Designing an antibody Fv against the endoribonuclease YoeB

The surface this antibody covers on YoeB, a bacterial endoribonuclease from the Terrabacteria group, runs from a strand near the N-terminus into an acidic helix, and across to a C-terminal strand and its neighbouring loops. It offers exposed carboxylates alongside aromatic and aliphatic side chains. All structures and binding outcomes described here come from computation, and none has been measured.

Target sequence: MKLVWHPDARDEYVGWQSGDRKVLKRINTLIRDIQRGDGGGIGKPELIEGDLSGWASRRITDEHRLVYRVTDSRGQIEILSCRHHYGDR

Starting antibody: VH: EVQLVESGAEVKKPGSSVKVSCKASGGSFRLVEISWVRQAPGQGLEWMGRIFPFRGTTRYAQKFQGRVTITADESTSTAYMELSSLRSEDTAVYYCARDSDDVFVFGMAYWGQGTTVTVSS VL: QSALTQPASVSGSLGQSVTISCTGTSSDVGNLNNLSWYQQHPGKAPNLMIYDSNRASGVSNRFSGSKSGNTASLTISGLQAEDEADYYCSSVTSSSGSVFGGGTKLTVL

Here is the predicted structure of the unmutated complex.
Amino acid sequence: MKLVWHPDARDEYVGWQSGDRKVLKRINTLIRDIQRGDGGGIGKPELIEGDLSGWASRRITDEHRLVYRVTDSRGQIEILSCRHHYGDR
Amino acid sequence: EVQLVESGAEVKKPGSSVKVSCKASGGSFRLVEISWVRQAPGQGLEWMGRIFPFRGTTRYAQKFQGRVTITADESTSTAYMELSSLRSEDTAVYYCARDSDDVFVFGMAYWGQGTTVTVSS
Amino acid sequence: QSALTQPASVSGSLGQSVTISCTGTSSDVGNLNNLSWYQQHPGKAPNLMIYDSNRASGVSNRFSGSKSGNTASLTISGLQAEDEADYYCSSVTSSSGSVFGGGTKLTVL
Repeated sequence: MKLVWHPDARDEYVGWQSGDRKVLKRINTLIRDIQRGDGGGIGKPELIEGDLSGWASRRITDEHRLVYRVTDSRGQIEILSCRHHYGDR
Repeated sequence: EVQLVESGAEVKKPGSSVKVSCKASGGSFRLVEISWVRQAPGQGLEWMGRIFPFRGTTRYAQKFQGRVTITADESTSTAYMELSSLRSEDTAVYYCARDSDDVFVFGMAYWGQGTTVTVSS
Repeated sequence: QSALTQPASVSGSLGQSVTISCTGTSSDVGNLNNLSWYQQHPGKAPNLMIYDSNRASGVSNRFSGSKSGNTASLTISGLQAEDEADYYCSSVTSSSGSVFGGGTKLTVL
């Protein structure tokens, strides 16, 4: 499956490269688990409700979530966010 | 159905500021990017900047950096564009535009009616 | 004035086909991967016609978009009088902003 980043999510990811590298490794592990698709689902996978209906989350840390969706018709994993909690708004 | 309604026409003096509003209805506001695009009389379209309300992130065209501020209020589904230090060259129609329903498809699918801003002394 | 160059005008006869080009420089607009096309009639807001190679909702199949290298093309077949308008391409820049081409006036003869 192809990995596609929203520009803001990619900026967050790049920011982790110069920041907390344990967080970066965790994000990479979550993405690899999603890409396998046989997922026992590390990081407490959840479907998000409300404004983010159709999106899923994985826990990076207490403060940070990986927000993504799998679009089978496009063969893509689409990353919306990898910093902060989606409920901060 | 998605609709974008902009604030009314403005007449401004050089050196002042203008703030145009864009109220969105009929769809998700938080996960869509909203751009501001202007068009001077007889001229082409000029992209000014964009906001992504989900993260509150903004991007501005270099020409407008330092003069333009784009904000959004999710509680009222309203985006704002403020342009400062107005000059006669800023006389234009100012459009707000919203991307399609899919945040991973980059195209301004919905447009406001346009706000005429006239800068004259 | 932009990193996207369009011809100032093109013309075609009723029922014929025309192609409008949009050429990027190599710096900010790269491969034109997020290219879109807009139609604007006088006094009206623009309408999205094509995003990448897809037609926007409600757009006639007479409109098609293609890309080769750093040049994108909008092709309009079976020209009709209402196709007379201004046409703009737009691309996402390397800094995740956008830019419009200078626009092309289509005259239907």

Numbering is sequential along each chain. Antibody residues carry the label VH or VL, and unlabelled residues belong to the target.

In the starting model, CDR-H2 faces the acidic helix, with VH Arg55 pairing with Glu12 and VH Arg59 with Asp8 and Asp11. VH Phe52 and VH Phe54 cover a patch around Leu80. From CDR-H3, VH Phe104 nestles against Val4, Trp5, His6, Trp55 and Glu78. This design is the first lead, and each mutant is built on and compared with the current lead.

The first mutant, VH F106Y, is predicted to impair binding severely. VH Phe106 has no consistent contact with the target, yet adding a hydroxyl to its ring leaves the antibody without a reliable modelled position. The contacts do not explain the loss.

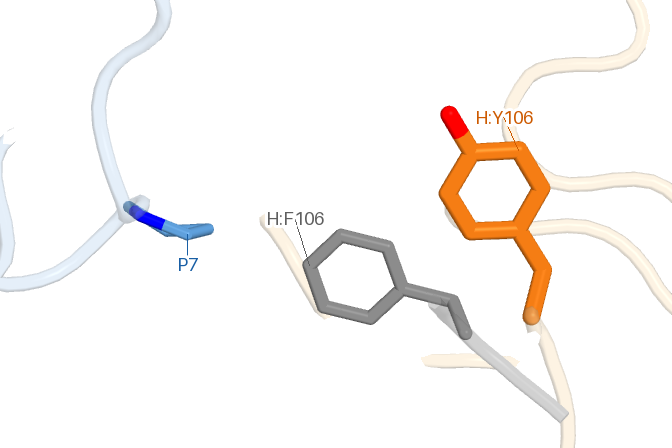
VH F106Y overlaid on the lead's pose near Pro7, with the old side chain in gray, the new one in orange and the target in blue. In every panel, a dashed line is a polar contact in that particular model; the discussion ignores those that don't recur across predictions.

VH R59M is predicted to be very damaging. The arginine forms salt bridges with both Asp8 and Asp11, and with methionine no convincing complex emerges. Methionine is long and flexible but uncharged, which suggests that this part of the helix needs a positive partner.

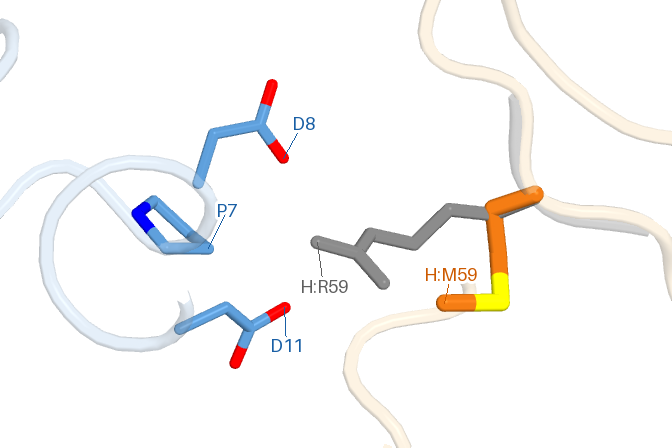
VH R59M overlaid on the lead's pose, beside Pro7, Asp8 and Asp11.

VH R55K is predicted to improve binding. Lysine keeps the salt bridge to Glu12 and the hydrogen bond to the Arg83 backbone, while trading contact with His84 for contact with Asp8 and a hydrogen bond to Ser81. Its compact charged tip may fit among these partners better than arginine's broad guanidinium group. This mutant becomes the current lead.

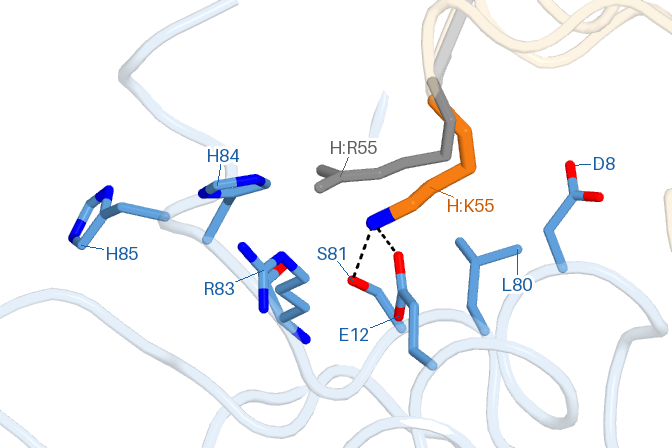
VH R55K among Asp8, Glu12, Ser81, Arg83 and His84.

VH F106Y, made on this lead, is predicted to be advantageous and is kept. The phenylalanine here rests on Pro7, whereas the tyrosine only grazes it. The gains lie elsewhere: VH Arg30 forms a salt bridge with Asp51, and VH Arg59 a hydrogen bond to the Pro7 backbone. Only VH Lys55 distinguishes this mutant from the first, so an edit's predicted effect can reverse with a change in another loop.

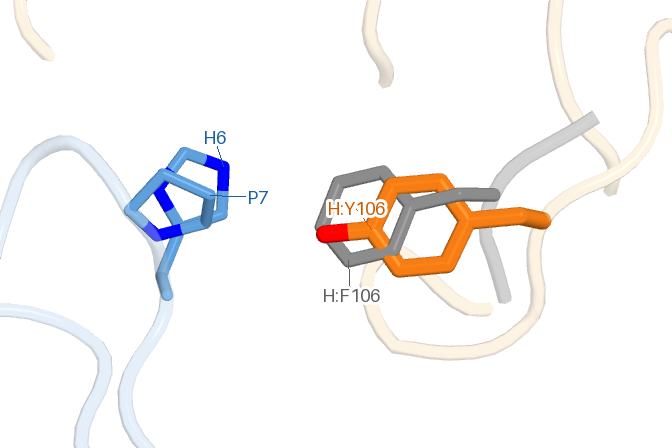
VH F106Y beside His6 and Pro7.

Together, VH V103Y, F104L and Y106F are predicted to impair binding greatly. They put a large ring where VH Val103 meets Trp55, shrink the well-surrounded VH Phe104 and undo the previous edit. Any of these could account for the lack of a dependable binding pose.

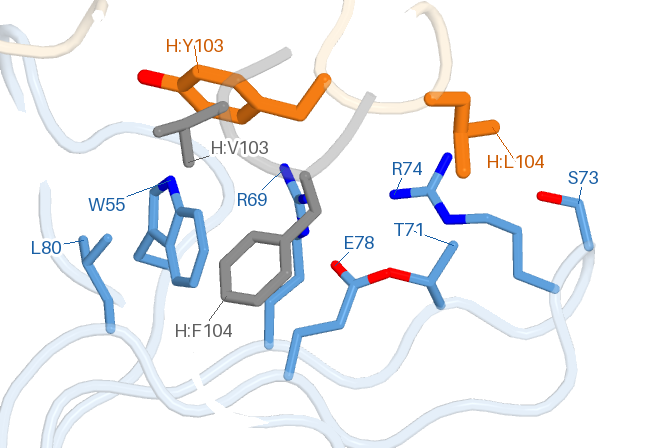
VH F104L and V103Y overlaid on the lead's pose, near Trp55, Arg74 and Glu78.

Pairing VH K55R with VL S94G is predicted to be highly damaging. The lysine engages Glu12, Ser81 and Arg83, the serine has no lasting target contact, and the mutant cannot be placed with confidence. It recreates the first mutant's combination of VH Arg55 and VH Tyr106, a plausible cause, although the glycine may contribute.

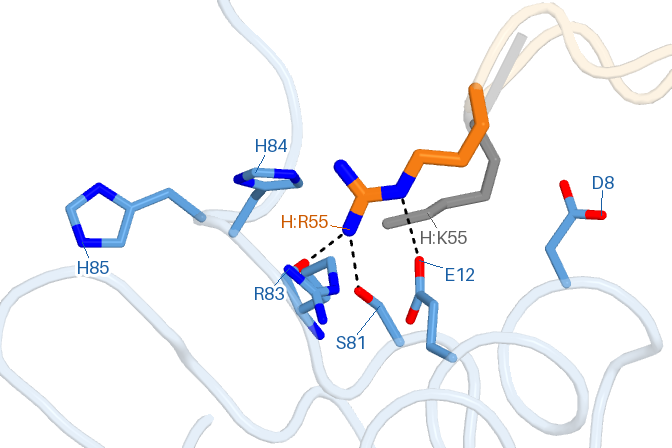
VH K55R with Asp8, Glu12, Ser81 and Arg83.

On its own, VH F104Q is predicted to impair binding sharply. The phenylalanine spans Val4, Trp5, His6, Trp55 and Glu78, and the glutamine mutant finds no clear pose. A flexible polar amide probably cannot replace a flat, nonpolar ring against this surface.

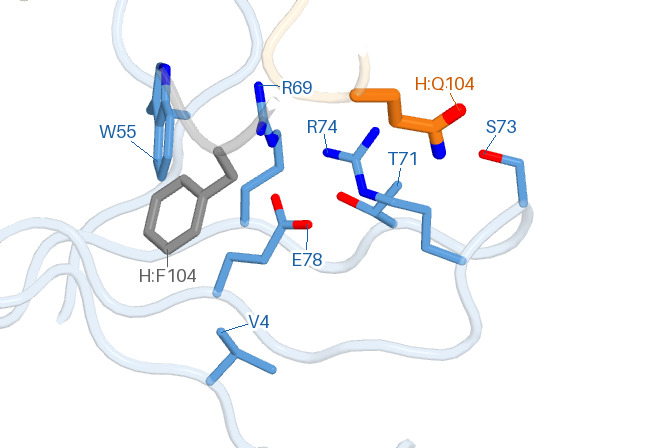
VH F104Q overlaid on the lead's pose, near Val4, Trp55 and Glu78.

The mutant carrying VH R50L, V103L and F104M is also predicted to be severely damaging, and yields no trustworthy complex. It removes the charge that pairs VH Arg50 with Asp8, reshapes the side chain touching Trp55 and again takes away the VH Phe104 ring. The cost cannot be divided among the three.

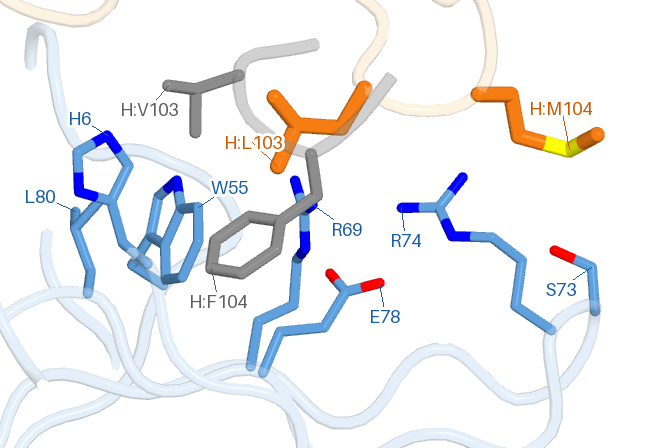
VH F104M and V103L overlaid on the lead's pose, near His6, Trp55 and Glu78.

Combining VH K55R, VH Y106F and VL S94R is predicted to be damaging. VH Arg55 keeps the lysine's hydrogen bonds to Ser81 and the Arg83 backbone but lacks its salt bridge to Glu12. VH Phe106 loses the tyrosine's light touch on Pro7, and VL residue 94 has no consistent target contact as either serine or arginine. Elsewhere, VH Arg50 parts from Asp8, VH Phe54 from Tyr86 and VH Arg59 from the Pro7 backbone. Undoing both edits kept so far is a plausible cause, though the effect of VL Arg94 is not isolated.

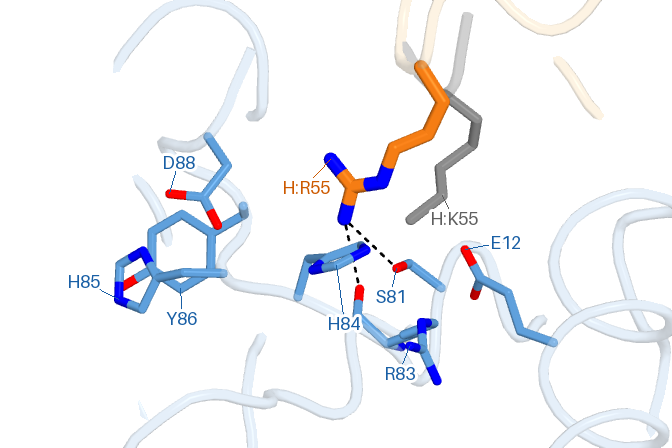
VH K55R near Glu12, Ser81, Arg83 and Tyr86.

VH R50E is predicted to impair binding heavily. Where arginine forms a salt bridge with Asp8, glutamate would bring a negative charge up to an already acidic helix. Repulsion is a likely reason that the model settles on no reliable arrangement.

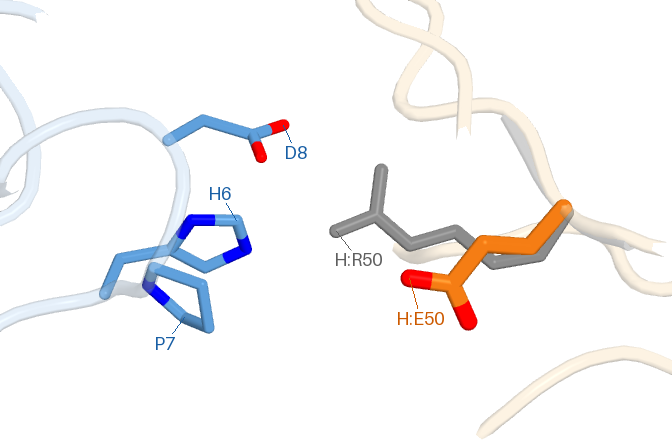
VH R50E overlaid on the lead's pose, beside His6, Pro7 and Asp8.

A mutant combining VH E33I, VH F54W and VL V92Y is predicted to improve binding. VH Ile33 replaces a hydrogen bond to His6 with nonpolar contact on His6 and Pro7, and removes a negative charge near the acidic helix. VH Trp54 covers the same residues as the phenylalanine: Leu52, Leu80, Ser81 and Tyr86. VL Tyr92 reaches the target where valine does not, lying against Asp11 and hydrogen bonding to it. Nearby, VH Leu31 gains a backbone hydrogen bond to His6, while VH Arg50 loses its bridge to Asp8. No single edit can take the credit, and all three are carried forward.

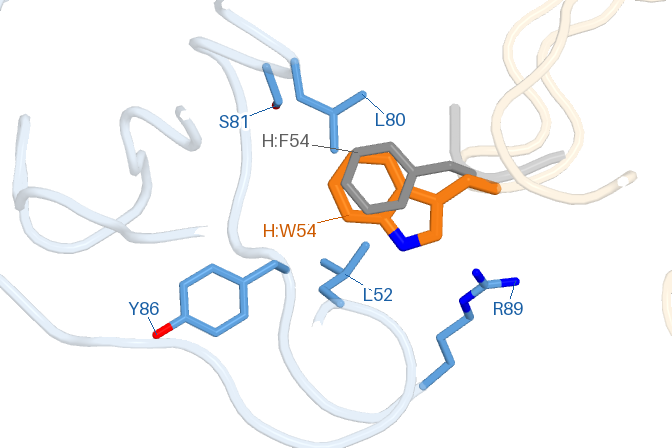
VH F54W with Leu52, Leu80, Ser81 and Tyr86.

VL T93V is predicted to be damaging. Neither threonine nor its nonpolar look-alike holds a steady contact with the target, but the adjacent VL Ser94 loses a hydrogen bond to Asp11. The edit may shift CDR-L3 in a way that added packing, by VL Tyr92 on Arg10 and VH Arg59 on Asp11, does not repay.

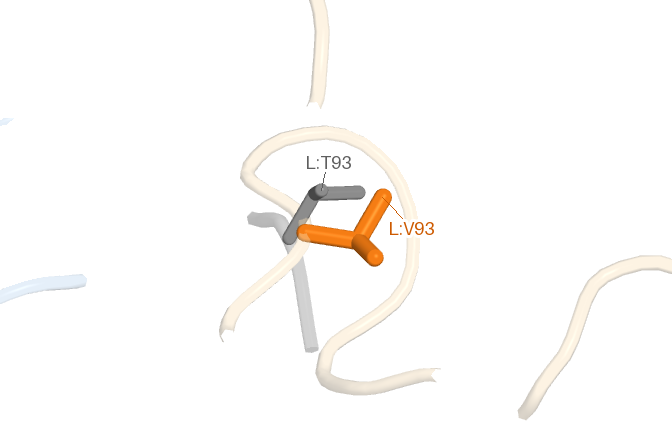
VL T93V, with no target residue near enough to be drawn.

VH I33N, F52L and V103I are jointly predicted to impair binding. VH Asn33 gives up packing on His6 and Pro7 for a hydrogen bond to Asp8. VH Leu52 still touches His6 and Asp8, VH Ile103 makes fuller contact with His6, and VH Arg50 regains Asp8. These contacts do not clearly explain the result, though reduced nonpolar cover over His6 and Pro7 is one possibility. The current lead stays.

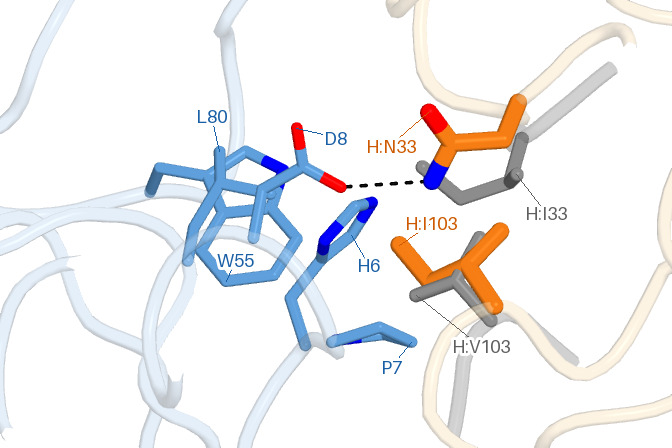
VH V103I and I33N around His6, Pro7, Asp8 and Trp55.

VH D99N with VL G30W is predicted to be advantageous, and both edits join the current lead. VH residue 99 only brushes Pro7 before and after, and VL residue 30 has no stable target contact in either form. Elsewhere, VH Arg50 recovers its bridge to Asp8, VH Arg59 settles against Asp11 and VL Tyr92 against Arg10, while some packing on Leu52 and Ser81 and the VL Ser94 hydrogen bond are trimmed away. The benefit looks indirect, perhaps from removing another negative charge, but neither edit is tested alone.

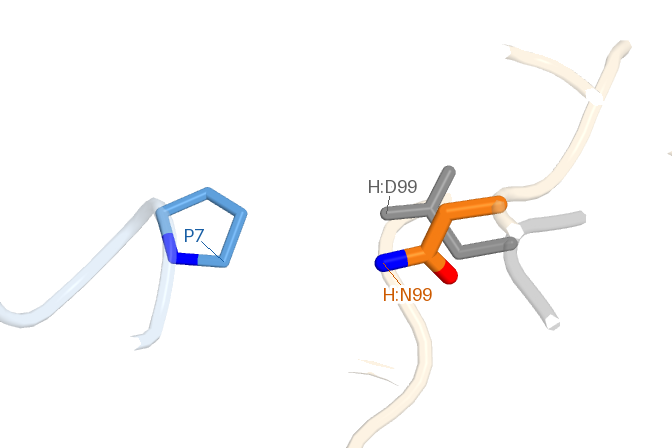
VH D99N beside Pro7.

VH W54S is predicted to be tolerated, with binding about unchanged. The tryptophan lies on Leu52, whereas serine just skims Tyr86, and VH Phe52 picks up contact with Tyr86. That may compensate, and a large ring appears dispensable here. The current lead keeps its tryptophan.

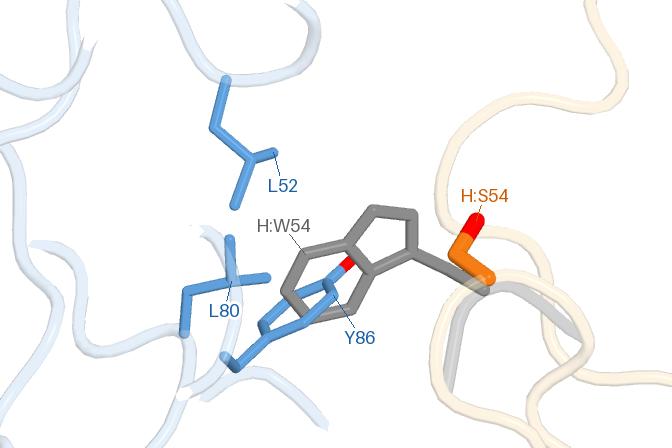
VH W54S near Leu52, Leu80 and Tyr86.

At the same position, VH W54I is predicted to impair binding. Isoleucine scarcely reaches Leu52, and VH Arg59 loses its packing on Asp11. Since serine is tolerated, lost bulk is not a sufficient explanation. The branched side chain may instead sit awkwardly in this loop.

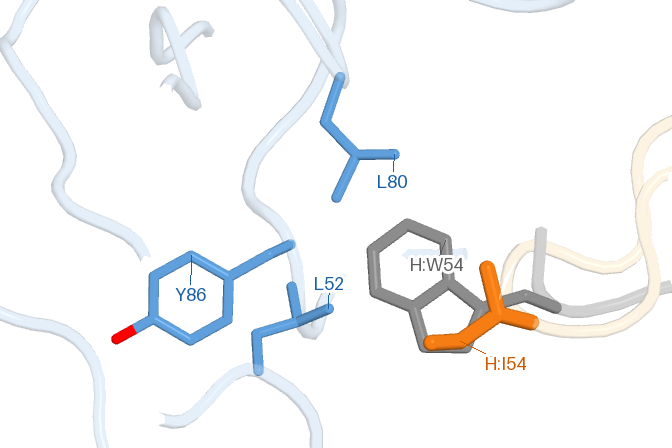
VH W54I near Leu52, Leu80 and Tyr86.

VL S94Q is predicted to be neutral and is not adopted. Serine and glutamine both make only glancing contact with Arg10 and Val14, so the longer side chain seems to find nothing more at this edge of the interface.

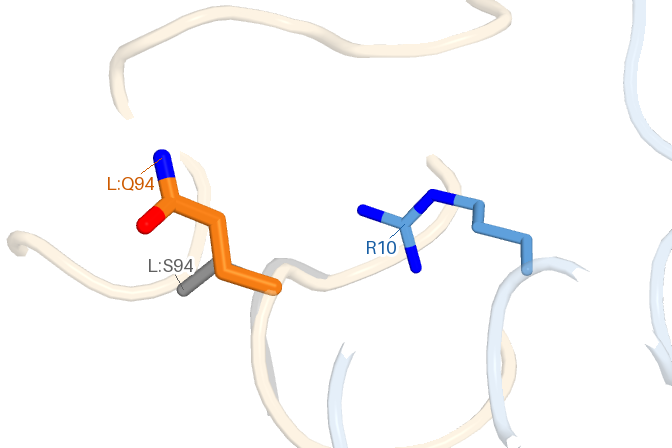
VL S94Q beside Arg10.

The best design overall carries VH E33I, F54W, R55K, D99N and F106Y, with VL G30W and V92Y. It is predicted to bind far better than the starting antibody, and its interface is modelled with confidence.

Final antibody: VH: EVQLVESGAEVKKPGSSVKVSCKASGGSFRLVIISWVRQAPGQGLEWMGRIFPWKGTTRYAQKFQGRVTITADESTSTAYMELSSLRSEDTAVYYCARNSDDVFVYGMAYWGQGTTVTVSS VL: QSALTQPASVSGSLGQSVTISCTGTSSDVWNLNNLSWYQQHPGKAPNLMIYDSNRASGVSNRFSGSKSGNTASLTISGLQAEDEADYYCSSYTSSSGSVFGGGTKLTVL

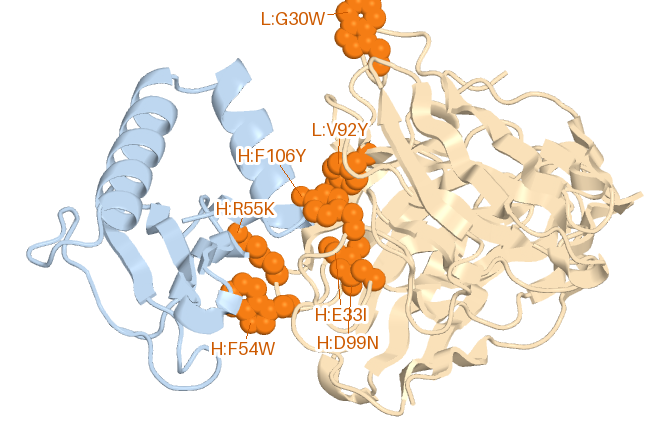
The whole final complex, with the target in pale blue, the antibody in pale orange and side chains that differ from the start as orange spheres.

Against this face of YoeB, the predictions favor positive charge along the acidic helix: VH Arg50 for Asp8 and Asp11, VH Arg59 for Asp11, and a lysine at VH 55 to link Glu12, Ser81 and the Arg83 backbone. They also favor an aromatic ring at VH 104, against the N-terminal strand and Trp55. Around these anchors, the best model covers His6 and Pro7 with nonpolar side chains at VH 33, 52 and 103. Tyrosines at VH 106 and VL 92 combine packing with hydrogen bonds to the Trp5 backbone and Asp11, respectively, and salt bridges join VH Arg30 to Asp51 and VH Asp102 to Arg74.

The predictions leave some freedom at VH 54 and VL 94. They argue against neutralizing or reversing the positive charges facing the helix, replacing the VH Phe104 ring, combining VH Arg55 with VH Tyr106, and placing isoleucine at VH 54 or valine at VL 93.